Engineer: The target is an AlpA family phage regulatory protein from Acinetobacter: MSGPYLKTTEVGQRYGGVSGRTLHRWQQTRDFPKPAISYRGGASLWKIEDLEDWEQKQFTQLGTA

The starting binder is an antibody Fv: VH: QVQLVQSGAEMKKPGASVKVSCKASGYTFTKYVIHWVRQAPGQGLEWMGWINPSNGLTNYAQKFQDWVTMTRDTSINTAYMELRLRSDDTAVYYCARSSPEVIPDALGDWGQGTLVTVSS VL: DIQMTQSPSFLSASVGDRVTITCRASQGVYSELAWYQQKPGKAPKLLIYAASSLYRGVPSRFGGSGSGTEFTLTISSLQPEDFATYYCQQVSEEPFTFGPGTKVEIK

Here is the predicted structure of the unmutated complex.
Amino acid sequence: MSGPYLKTTEVGQRYGGVSGRTLHRWQQTRDFPKPAISYRGGASLWKIEDLEDWEQKQFTQLGTA
Amino acid sequence: QVQLVQSGAEMKKPGASVKVSCKASGYTFTKYVIHWVRQAPGQGLEWMGWINPSNGLTNYAQKFQDWVTMTRDTSINTAYMELRLRSDDTAVYYCARSSPEVIPDALGDWGQGTLVTVSS
Amino acid sequence: DIQMTQSPSFLSASVGDRVTITCRASQGVYSELAWYQQKPGKAPKLLIYAASSLYRGVPSRFGGSGSGTEFTLTISSLQPEDFATYYCQQVSEEPFTFGPGTKVEIK
Repeated sequence: MSGPYLKTTEVGQRYGGVSGRTLHRWQQTRDFPKPAISYRGGASLWKIEDLEDWEQKQFTQLGTA
Repeated sequence: QVQLVQSGAEMKKPGASVKVSCKASGYTFTKYVIHWVRQAPGQGLEWMGWINPSNGLTNYAQKFQDWVTMTRDTSINTAYMELRLRSDDTAVYYCARSSPEVIPDALGDWGQGTLVTVSS
Repeated sequence: DIQMTQSPSFLSASVGDRVTITCRASQGVYSELAWYQQKPGKAPKLLIYAASSLYRGVPSRFGGSGSGTEFTLTISSLQPEDFATYYCQQVSEEPFTFGPGTKVEIK
């Protein structure tokens, strides 16, 4: 039973196998959400809801919804 | 339709600078990163860097770090690449945008290119 | 920096041939690889993204495969309009380096 959070590798797999570097870059280039939880020197966790919200914006921003 | 229209060809001497423009239309300019890629005559493609038009953040290839400045003017939907020229900088300079449906980042929309000729 | 190589550098083929072009990265790039077609005097055109996904409007005879460090572009039945130079590009880590290109010429 997974909670409502995904770690970096799981988020990467959600988007076709992208790296953690790409997820970090997307925060700078595509308004990708920051992790909801980040441990100093440790794992980053994203809320699935934040990922779903971002996905909605990405696809509706083509000007055609 | 997405269009990236670049400024015209330039002829320059070593030590001068060139500023190439890339005017975007058909999409929300501030939403997507603009990349700059060059191609010397008869040679392959060389990535120079990107700019995020929303905030002006840039990432330059190390080779160009001290030579290139990328800027934008969001009031006219235009990105700029300024390069301090050396004799080996003759190339066609392209701007390109990541397409929103393309994950991970790839360059689906390209300008027509701007030939910059550097002659001594 | 991630160095990209392509083989062959040049390819001579006939209309109808199956063509395979290989791209190699000096370190792993996951599936973060694109393929482009370029004709003389024109900007590159995106063919394949995410190693294997066909960009919109690209004919189905184009296909991509691979992950990690080795990738292929395949043209299943070469057409007259496919004579061009083909480039791979890794988009995993800046600088987003291109391969040196593979020129496909008419036999």

How does it sit?

Analyst: Every structure and outcome here is computed by a predictive model, not measured. Numbering is sequential along each chain; binder residues carry VH or VL, and unprefixed ones are the target's.

VH Asp105 forms salt bridges with Arg25 and Arg30 and hydrogen-bonds to Trp26. VL Glu93 and VL Glu94 pair with Arg21 and Arg25 respectively, while VL Glu32 hydrogen-bonds to Ser19 and Thr22. VH Val33, VH Trp50 and VH Leu57 cover the helical patch at Gln28 and Thr29. Each trial is compared with the baseline, the best design so far.

Engineer: What happens to binding if we swap VL glutamate 93 to aspartate?

Analyst: Predicted binding is roughly unchanged, so the baseline stays. The shorter acid in CDR-L3 still lies against Arg21 and pairs with its charge. Nearby, VL Ser92 gains a backbone hydrogen bond to Arg21, while VL Glu94 loses its salt bridge.

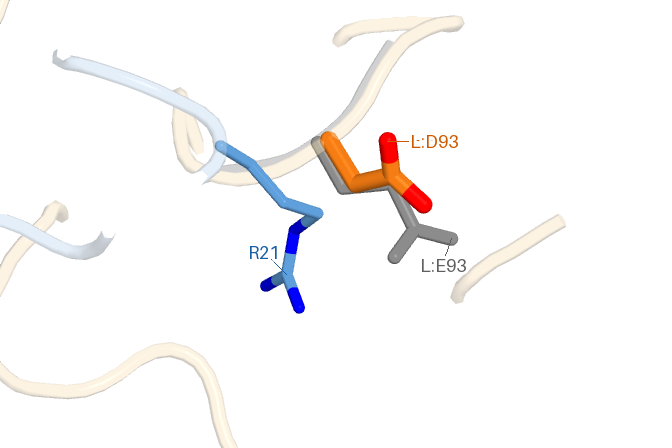
VL glutamate 93 (gray) to aspartate (orange), with target Arg21 (blue). Throughout, dashed lines are the polar contacts of just the one model drawn; the text goes by what most predictions agree on, which may be fewer bonds.

Engineer: I'm considering ordering VH tyrosine 32 to glutamate with VH aspartate 105 to histidine. Better or worse?

Analyst: Worse; predicted binding drops. VH Tyr32 only grazes Gln58 and Gln61, whereas VH Asp105 pairs with arginines, which a mostly neutral histidine would do poorly. But the variant cannot be placed reliably, and neither swap can be blamed alone.

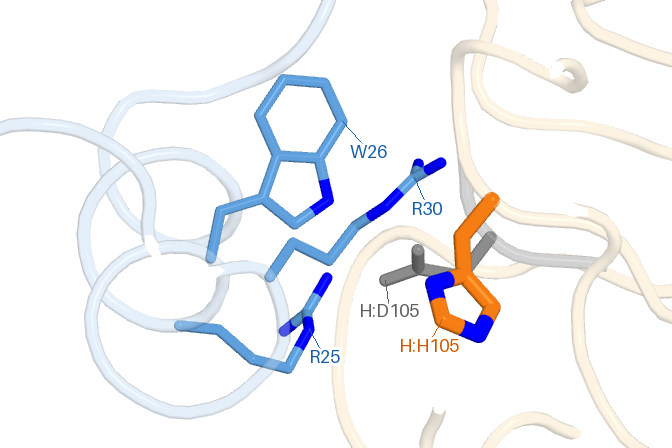
VH aspartate 105 to histidine, with target Arg25, Trp26 and Arg30.

Engineer: Claim: VL phenylalanine 96 to leucine binds about as well as the baseline. True or false?

Analyst: True, as modelled. The ring rests against Arg25, while leucine hardly reaches it. VL Glu94 trades its salt bridge for packing against that arginine. Close contact from the ring appears dispensable.

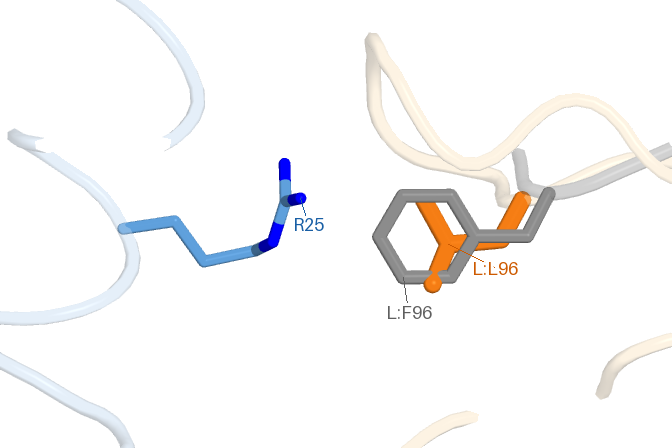
VL phenylalanine 96 to leucine, with target Arg25.

Engineer: What if we go with VH aspartate 105 to glutamate?

Analyst: Nothing much changes in the prediction. The longer acid in CDR-H3 keeps the bonds to Arg25 and Trp26 but gives up the salt bridge to Arg30, suggesting that this bridge is expendable.

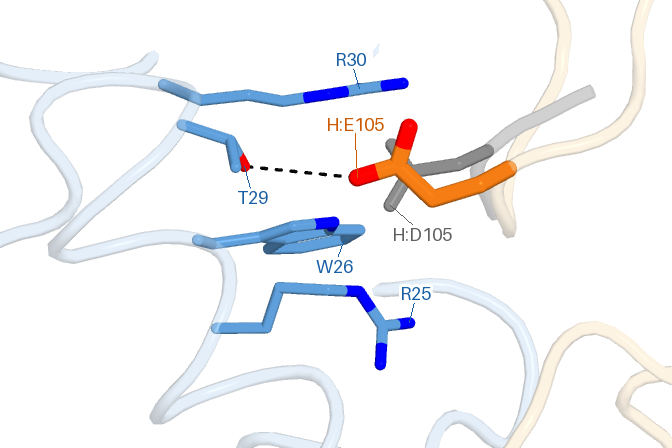
VH aspartate 105 to glutamate, with target Arg25, Trp26, Thr29 and Arg30.

Engineer: Would VH proline 104 to leucine with VL glutamate 94 to tyrosine bind better or worse?

Analyst: Worse, by prediction. The pair removes a rigid proline lying against Val18 and an acid paired with Arg25. Loop shape, charge or added bulk could be responsible, but there is no dependable pose to decide among them.

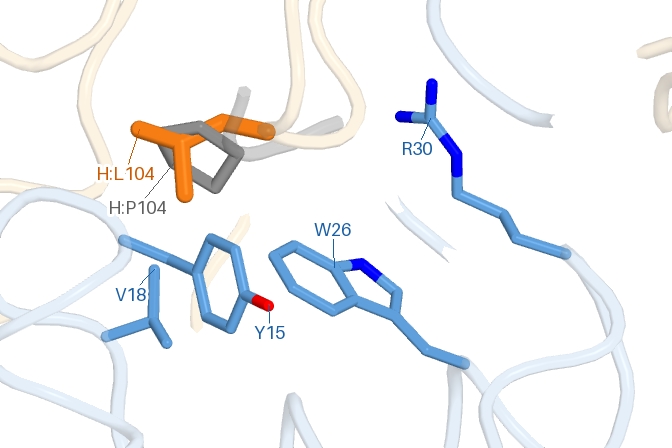
VH proline 104 to leucine, with target Tyr15, Val18, Trp26 and Arg30.

Engineer: True or false: VH aspartate 105 to glutamate plus VL glutamate 32 to arginine about matches the baseline.

Analyst: False; predicted binding is far worse. The VH swap is tolerated alone, which points to the VL arginine. It replaces a CDR-L1 acid that accepts hydrogen bonds from Ser19 and Thr22 with a long, positive donor near an arginine-rich surface. That mismatch is an inference, since the new pose is uncertain.

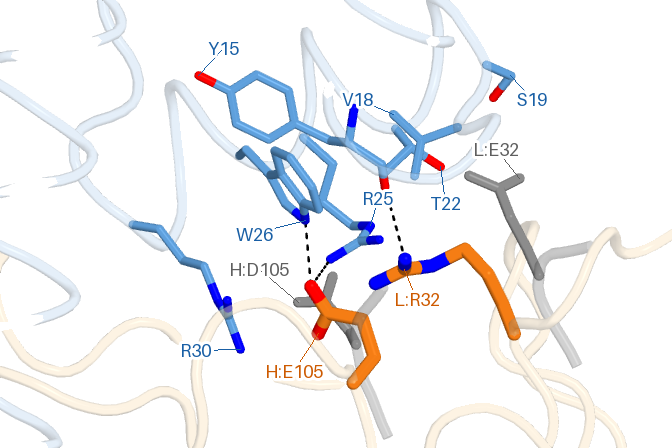
VL glutamate 32 to arginine and VH aspartate 105 to glutamate, with target residues including Ser19, Thr22, Arg25 and Trp26.

Engineer: What does VH serine 99 to leucine do?

Analyst: Modelled binding gets weaker. This CDR-H3 serine only brushes Arg30, and the variant has no trustworthy placement, so contacts don't explain the loss. Perhaps the loop lacks room for leucine.

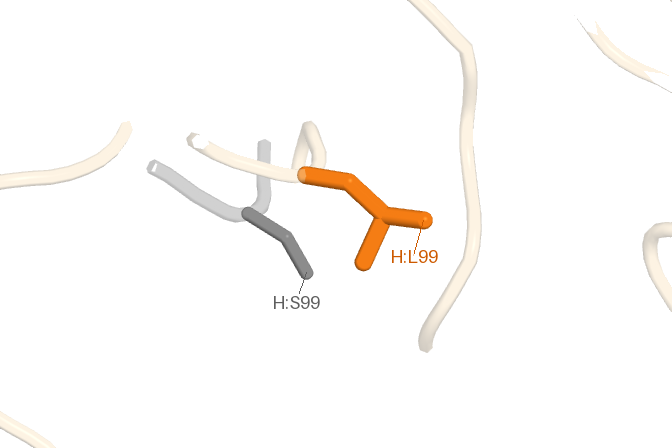
VH serine 99 to leucine, with no target residue close enough to draw.

Engineer: If I order VL phenylalanine 96 to tyrosine, should I expect better or worse binding?

Analyst: Expect worse. The ring beside Arg25 gains a hydroxyl, and the pose becomes uncertain. Since the smaller leucine is tolerated, the site may prefer a nonpolar side chain no longer than phenylalanine.

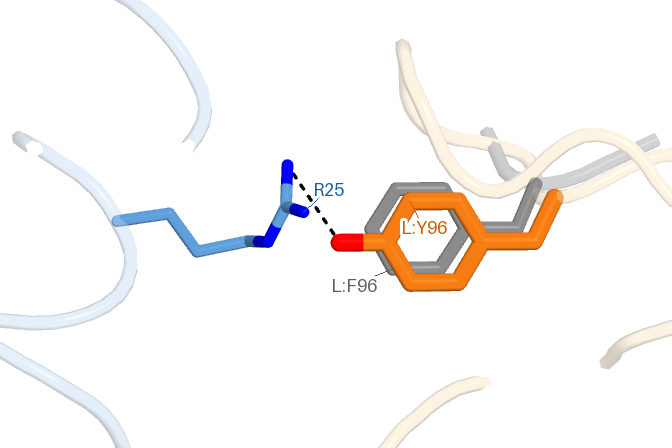
VL phenylalanine 96 to tyrosine, with target Arg25.

Engineer: Claim: VH tyrosine 32 to phenylalanine leaves binding about equal.

Analyst: True, in the prediction. Without its hydroxyl, this CDR-H1 ring still skims Gln58 but no longer Gln61. That faint contact seems to contribute little, and the starting design remains the baseline.

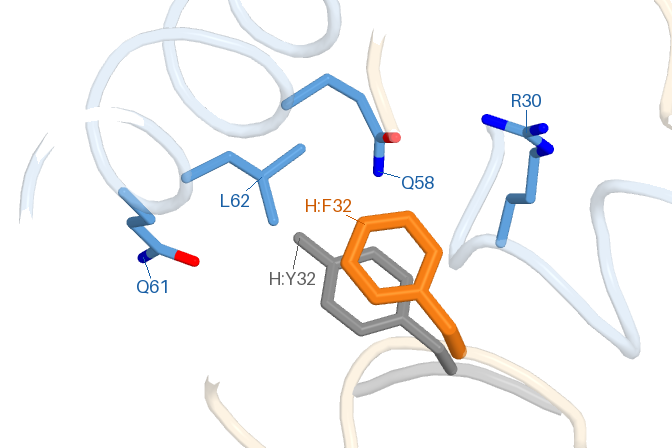
VH tyrosine 32 to phenylalanine, with target Arg30, Gln58, Gln61 and Leu62.

Engineer: What happens with VH serine 54 to lysine and VL serine 92 to aspartate together?

Analyst: Predicted binding improves, and both swaps enter the baseline. In CDR-H2, where serine has no lasting contact, lysine reaches Asp31 to form a salt bridge. VL Asp92 keeps the backbone hydrogen bond to Arg25 and adds a salt bridge to Arg21 and a hydrogen bond to Ser19. Elsewhere, VL Ser31 bonds backbone to backbone with Gly17 and VL Glu32 settles against Thr22, while VL Glu94 loses its salt bridge. Each new charge meets its opposite, but their contributions can't be separated.

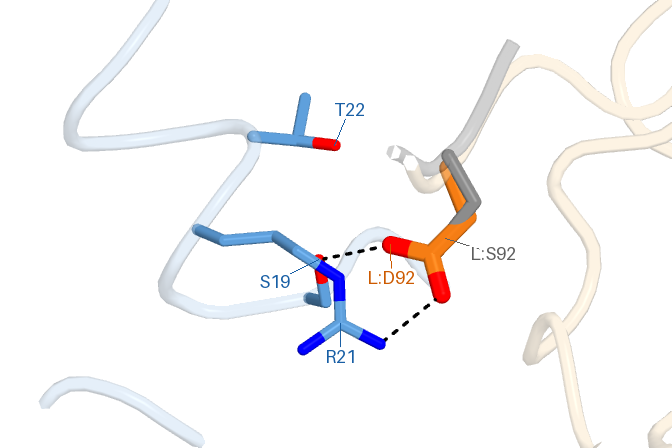
VL serine 92 to aspartate, with target Ser19, Arg21 and Thr22.

Engineer: I'm weighing VH threonine 28 to asparagine. Better or worse than that baseline?

Analyst: Neither; computed binding is about the same. Threonine just grazes Thr64 and Ala65 at the end of the target chain, and asparagine holds no regular contact. This CDR-H1 position looks peripheral.

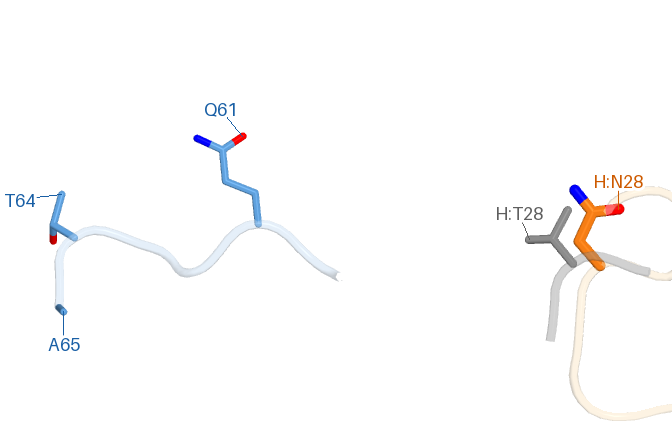
VH threonine 28 to asparagine, with target Gln61, Thr64 and Ala65.

Engineer: True or false: VL glycine 28 to serine binds about like the baseline.

Analyst: True, as predicted. Glycine has only a glancing contact with Arg21, and serine finds no steady partner, so this edge of CDR-L1 seems to matter little.

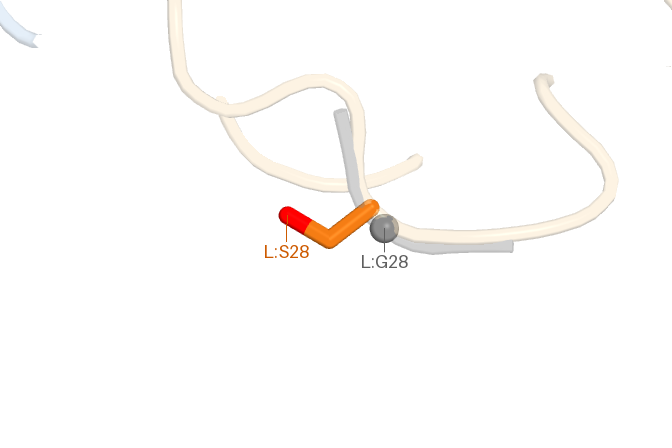
VL glycine 28 to serine, with no target residue near enough to show.

Engineer: What if we take VL serine 31 to asparagine?

Analyst: Modelled binding is roughly unchanged, so serine stays. The backbone bond with Gly17 gives way to a hydrogen bond to the backbone of Gly16, apparently an even trade. VL Glu32 also gains a salt bridge to Arg25, without evident benefit.

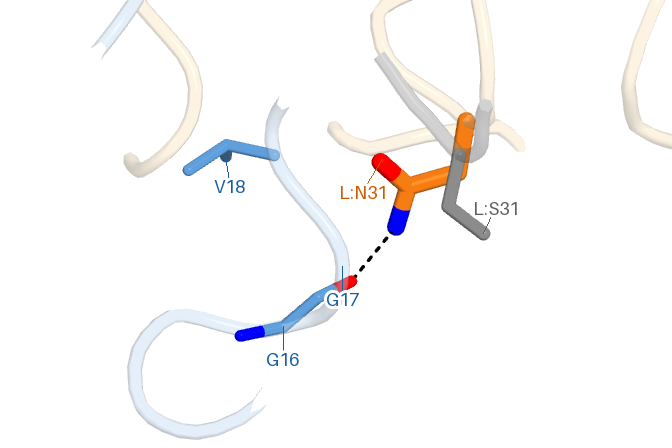
VL serine 31 to asparagine, with target Gly16, Gly17 and Val18.

Engineer: Suppose I order VH proline 104 to arginine. Better or worse?

Analyst: Worse; expected binding drops. In this baseline, proline lightly touches Trp26 and Arg30. Arginine hydrogen-bonds to the backbone of Tyr15 and, through its own backbone, to Arg30. However, VL Ser31 loses its bond to Gly17, and VL Glu32 its bonds to Ser19. The long side chain may gain its contacts by unsettling CDR-L1's hold.

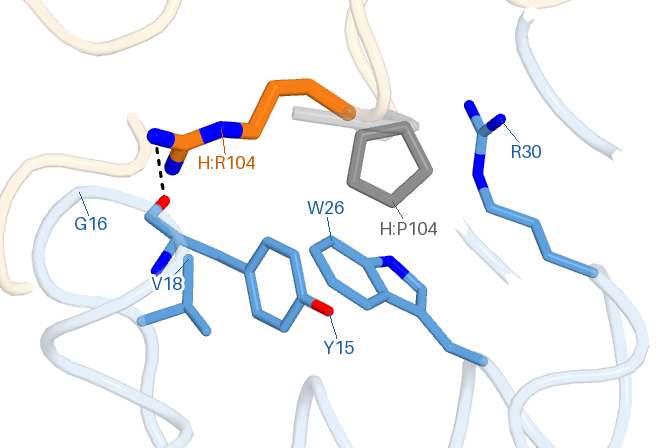
VH proline 104 to arginine, with target Tyr15, Gly16, Val18, Trp26 and Arg30.

Engineer: Claim: VL aspartate 92 to asparagine makes little difference to binding.

Analyst: True, by prediction, and aspartate stays. Asparagine replaces the Arg21 salt bridge with a hydrogen bond and keeps the bonds to Ser19 and Arg25. VH Lys31 gains a bond to the Lys57 backbone, while the VL Ser31 bond to Gly17 and VL Glu32's packing against Thr22 disappear. Hydrogen bonding without a charge seems sufficient here.

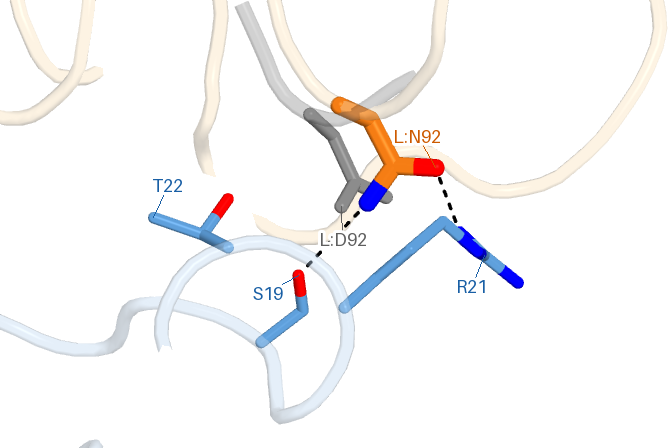
VL aspartate 92 to asparagine, with target Ser19, Arg21 and Thr22.

Engineer: What happens to binding with VH proline 104 to threonine?

Analyst: It is predicted to improve, and the swap joins the baseline. Like proline, threonine only brushes Trp26 and Arg30, and it also grazes Val18. Its neighbour VH Ile103 gains a backbone hydrogen bond to Arg30. Removing the proline ring may let the loop adjust, without the bulk that arginine brings.

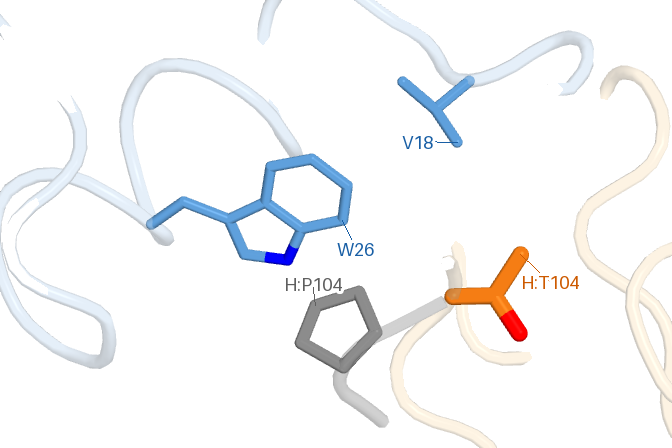
VH proline 104 to threonine, with the old binder laid onto the new pose beside target Val18 and Trp26.

Engineer: I'm deciding on VH serine 98 to arginine. Does it bind better or worse?

Analyst: Far better, in the prediction, so it is carried forward. Serine makes no sustained contact, whereas arginine extends from CDR-H3 to lie against Arg30, and VH Val102 loses its backbone bond to that residue. Like charges this close would ordinarily repel. Arginines can stack their flat ends, which might help, but the contacts don't fully explain so large a gain.

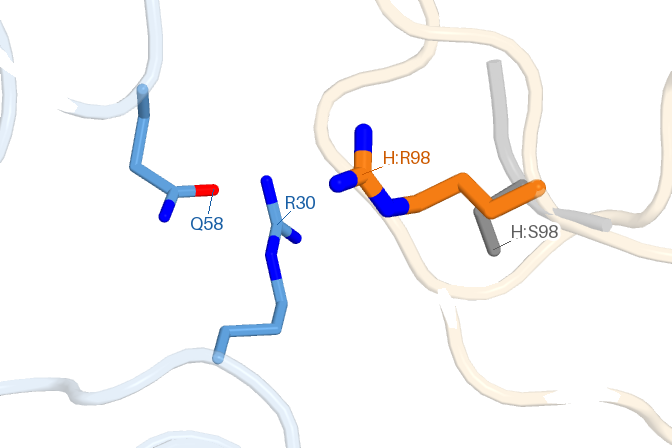
VH serine 98 to arginine, with target Arg30 and Gln58.

Engineer: True or false: VH aspartate 105 to tryptophan binds about as well as the baseline.

Analyst: False; computed binding is far worse. A bulky, uncharged ring replaces the acid bonded to Arg25 and Trp26, and no reliable pose emerges. With glutamate tolerated and the histidine-containing variant worse, the position probably needs an acid.

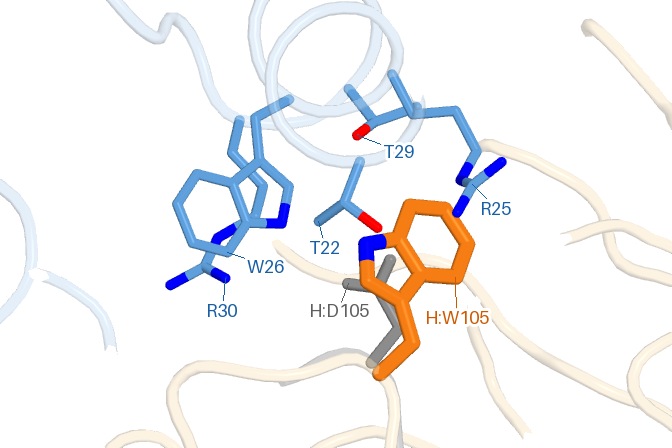
VH aspartate 105 to tryptophan, with target Thr22, Arg25, Trp26, Thr29 and Arg30.

Engineer: Which design comes out best overall?

Analyst: The one combining VH serine 54 to lysine, VH serine 98 to arginine, VH proline 104 to threonine and VL serine 92 to aspartate. Its interface is modelled with confidence, and its predicted binding is far better than the starting design's. Its sequence is: VH: QVQLVQSGAEMKKPGASVKVSCKASGYTFTKYVIHWVRQAPGQGLEWMGWINPKNGLTNYAQKFQDWVTMTRDTSINTAYMELRLRSDDTAVYYCARRSPEVITDALGDWGQGTLVTVSS VL: DIQMTQSPSFLSASVGDRVTITCRASQGVYSELAWYQQKPGKAPKLLIYAASSLYRGVPSRFGGSGSGTEFTLTISSLQPEDFATYYCQQVDEEPFTFGPGTKVEIK

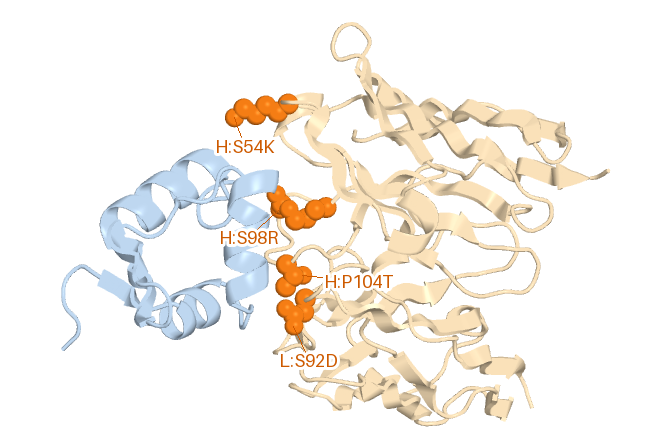
The whole final complex, with the target pale blue, the binder pale orange and the side chains that differ from the start as orange spheres.

Engineer: So what does this target want from a binder?

Analyst: The predictions favor acids and hydrogen-bond acceptors around its arginine-rich helix: an acid at VH 105 for Arg25 and Trp26, glutamate at VL 32 for Ser19 and Thr22, and, facing Arg21, either acid at VL 93 and aspartate or asparagine at VL 92. Packing against Gln28 and Thr29 by VH Val33, VH Trp50 and VH Leu57 persists, though no trial tests it.

At the loop after that helix, they favor arginine at VH 98 against Arg30, with a compact threonine at VH 104. Lysine at VH 54 complements Asp31, though its benefit appears only jointly with the VL 92 swap.

They disfavor losing the acid at VH 105, arginine at VH 104, leucine at VH 99 and tyrosine at VL 96, where phenylalanine or leucine serves. Arginine at VL 32 very likely hurts too, while leucine at VH 104 and tyrosine at VL 94 are disfavored as a pair. The swaps tried at the rim offer no predicted gain.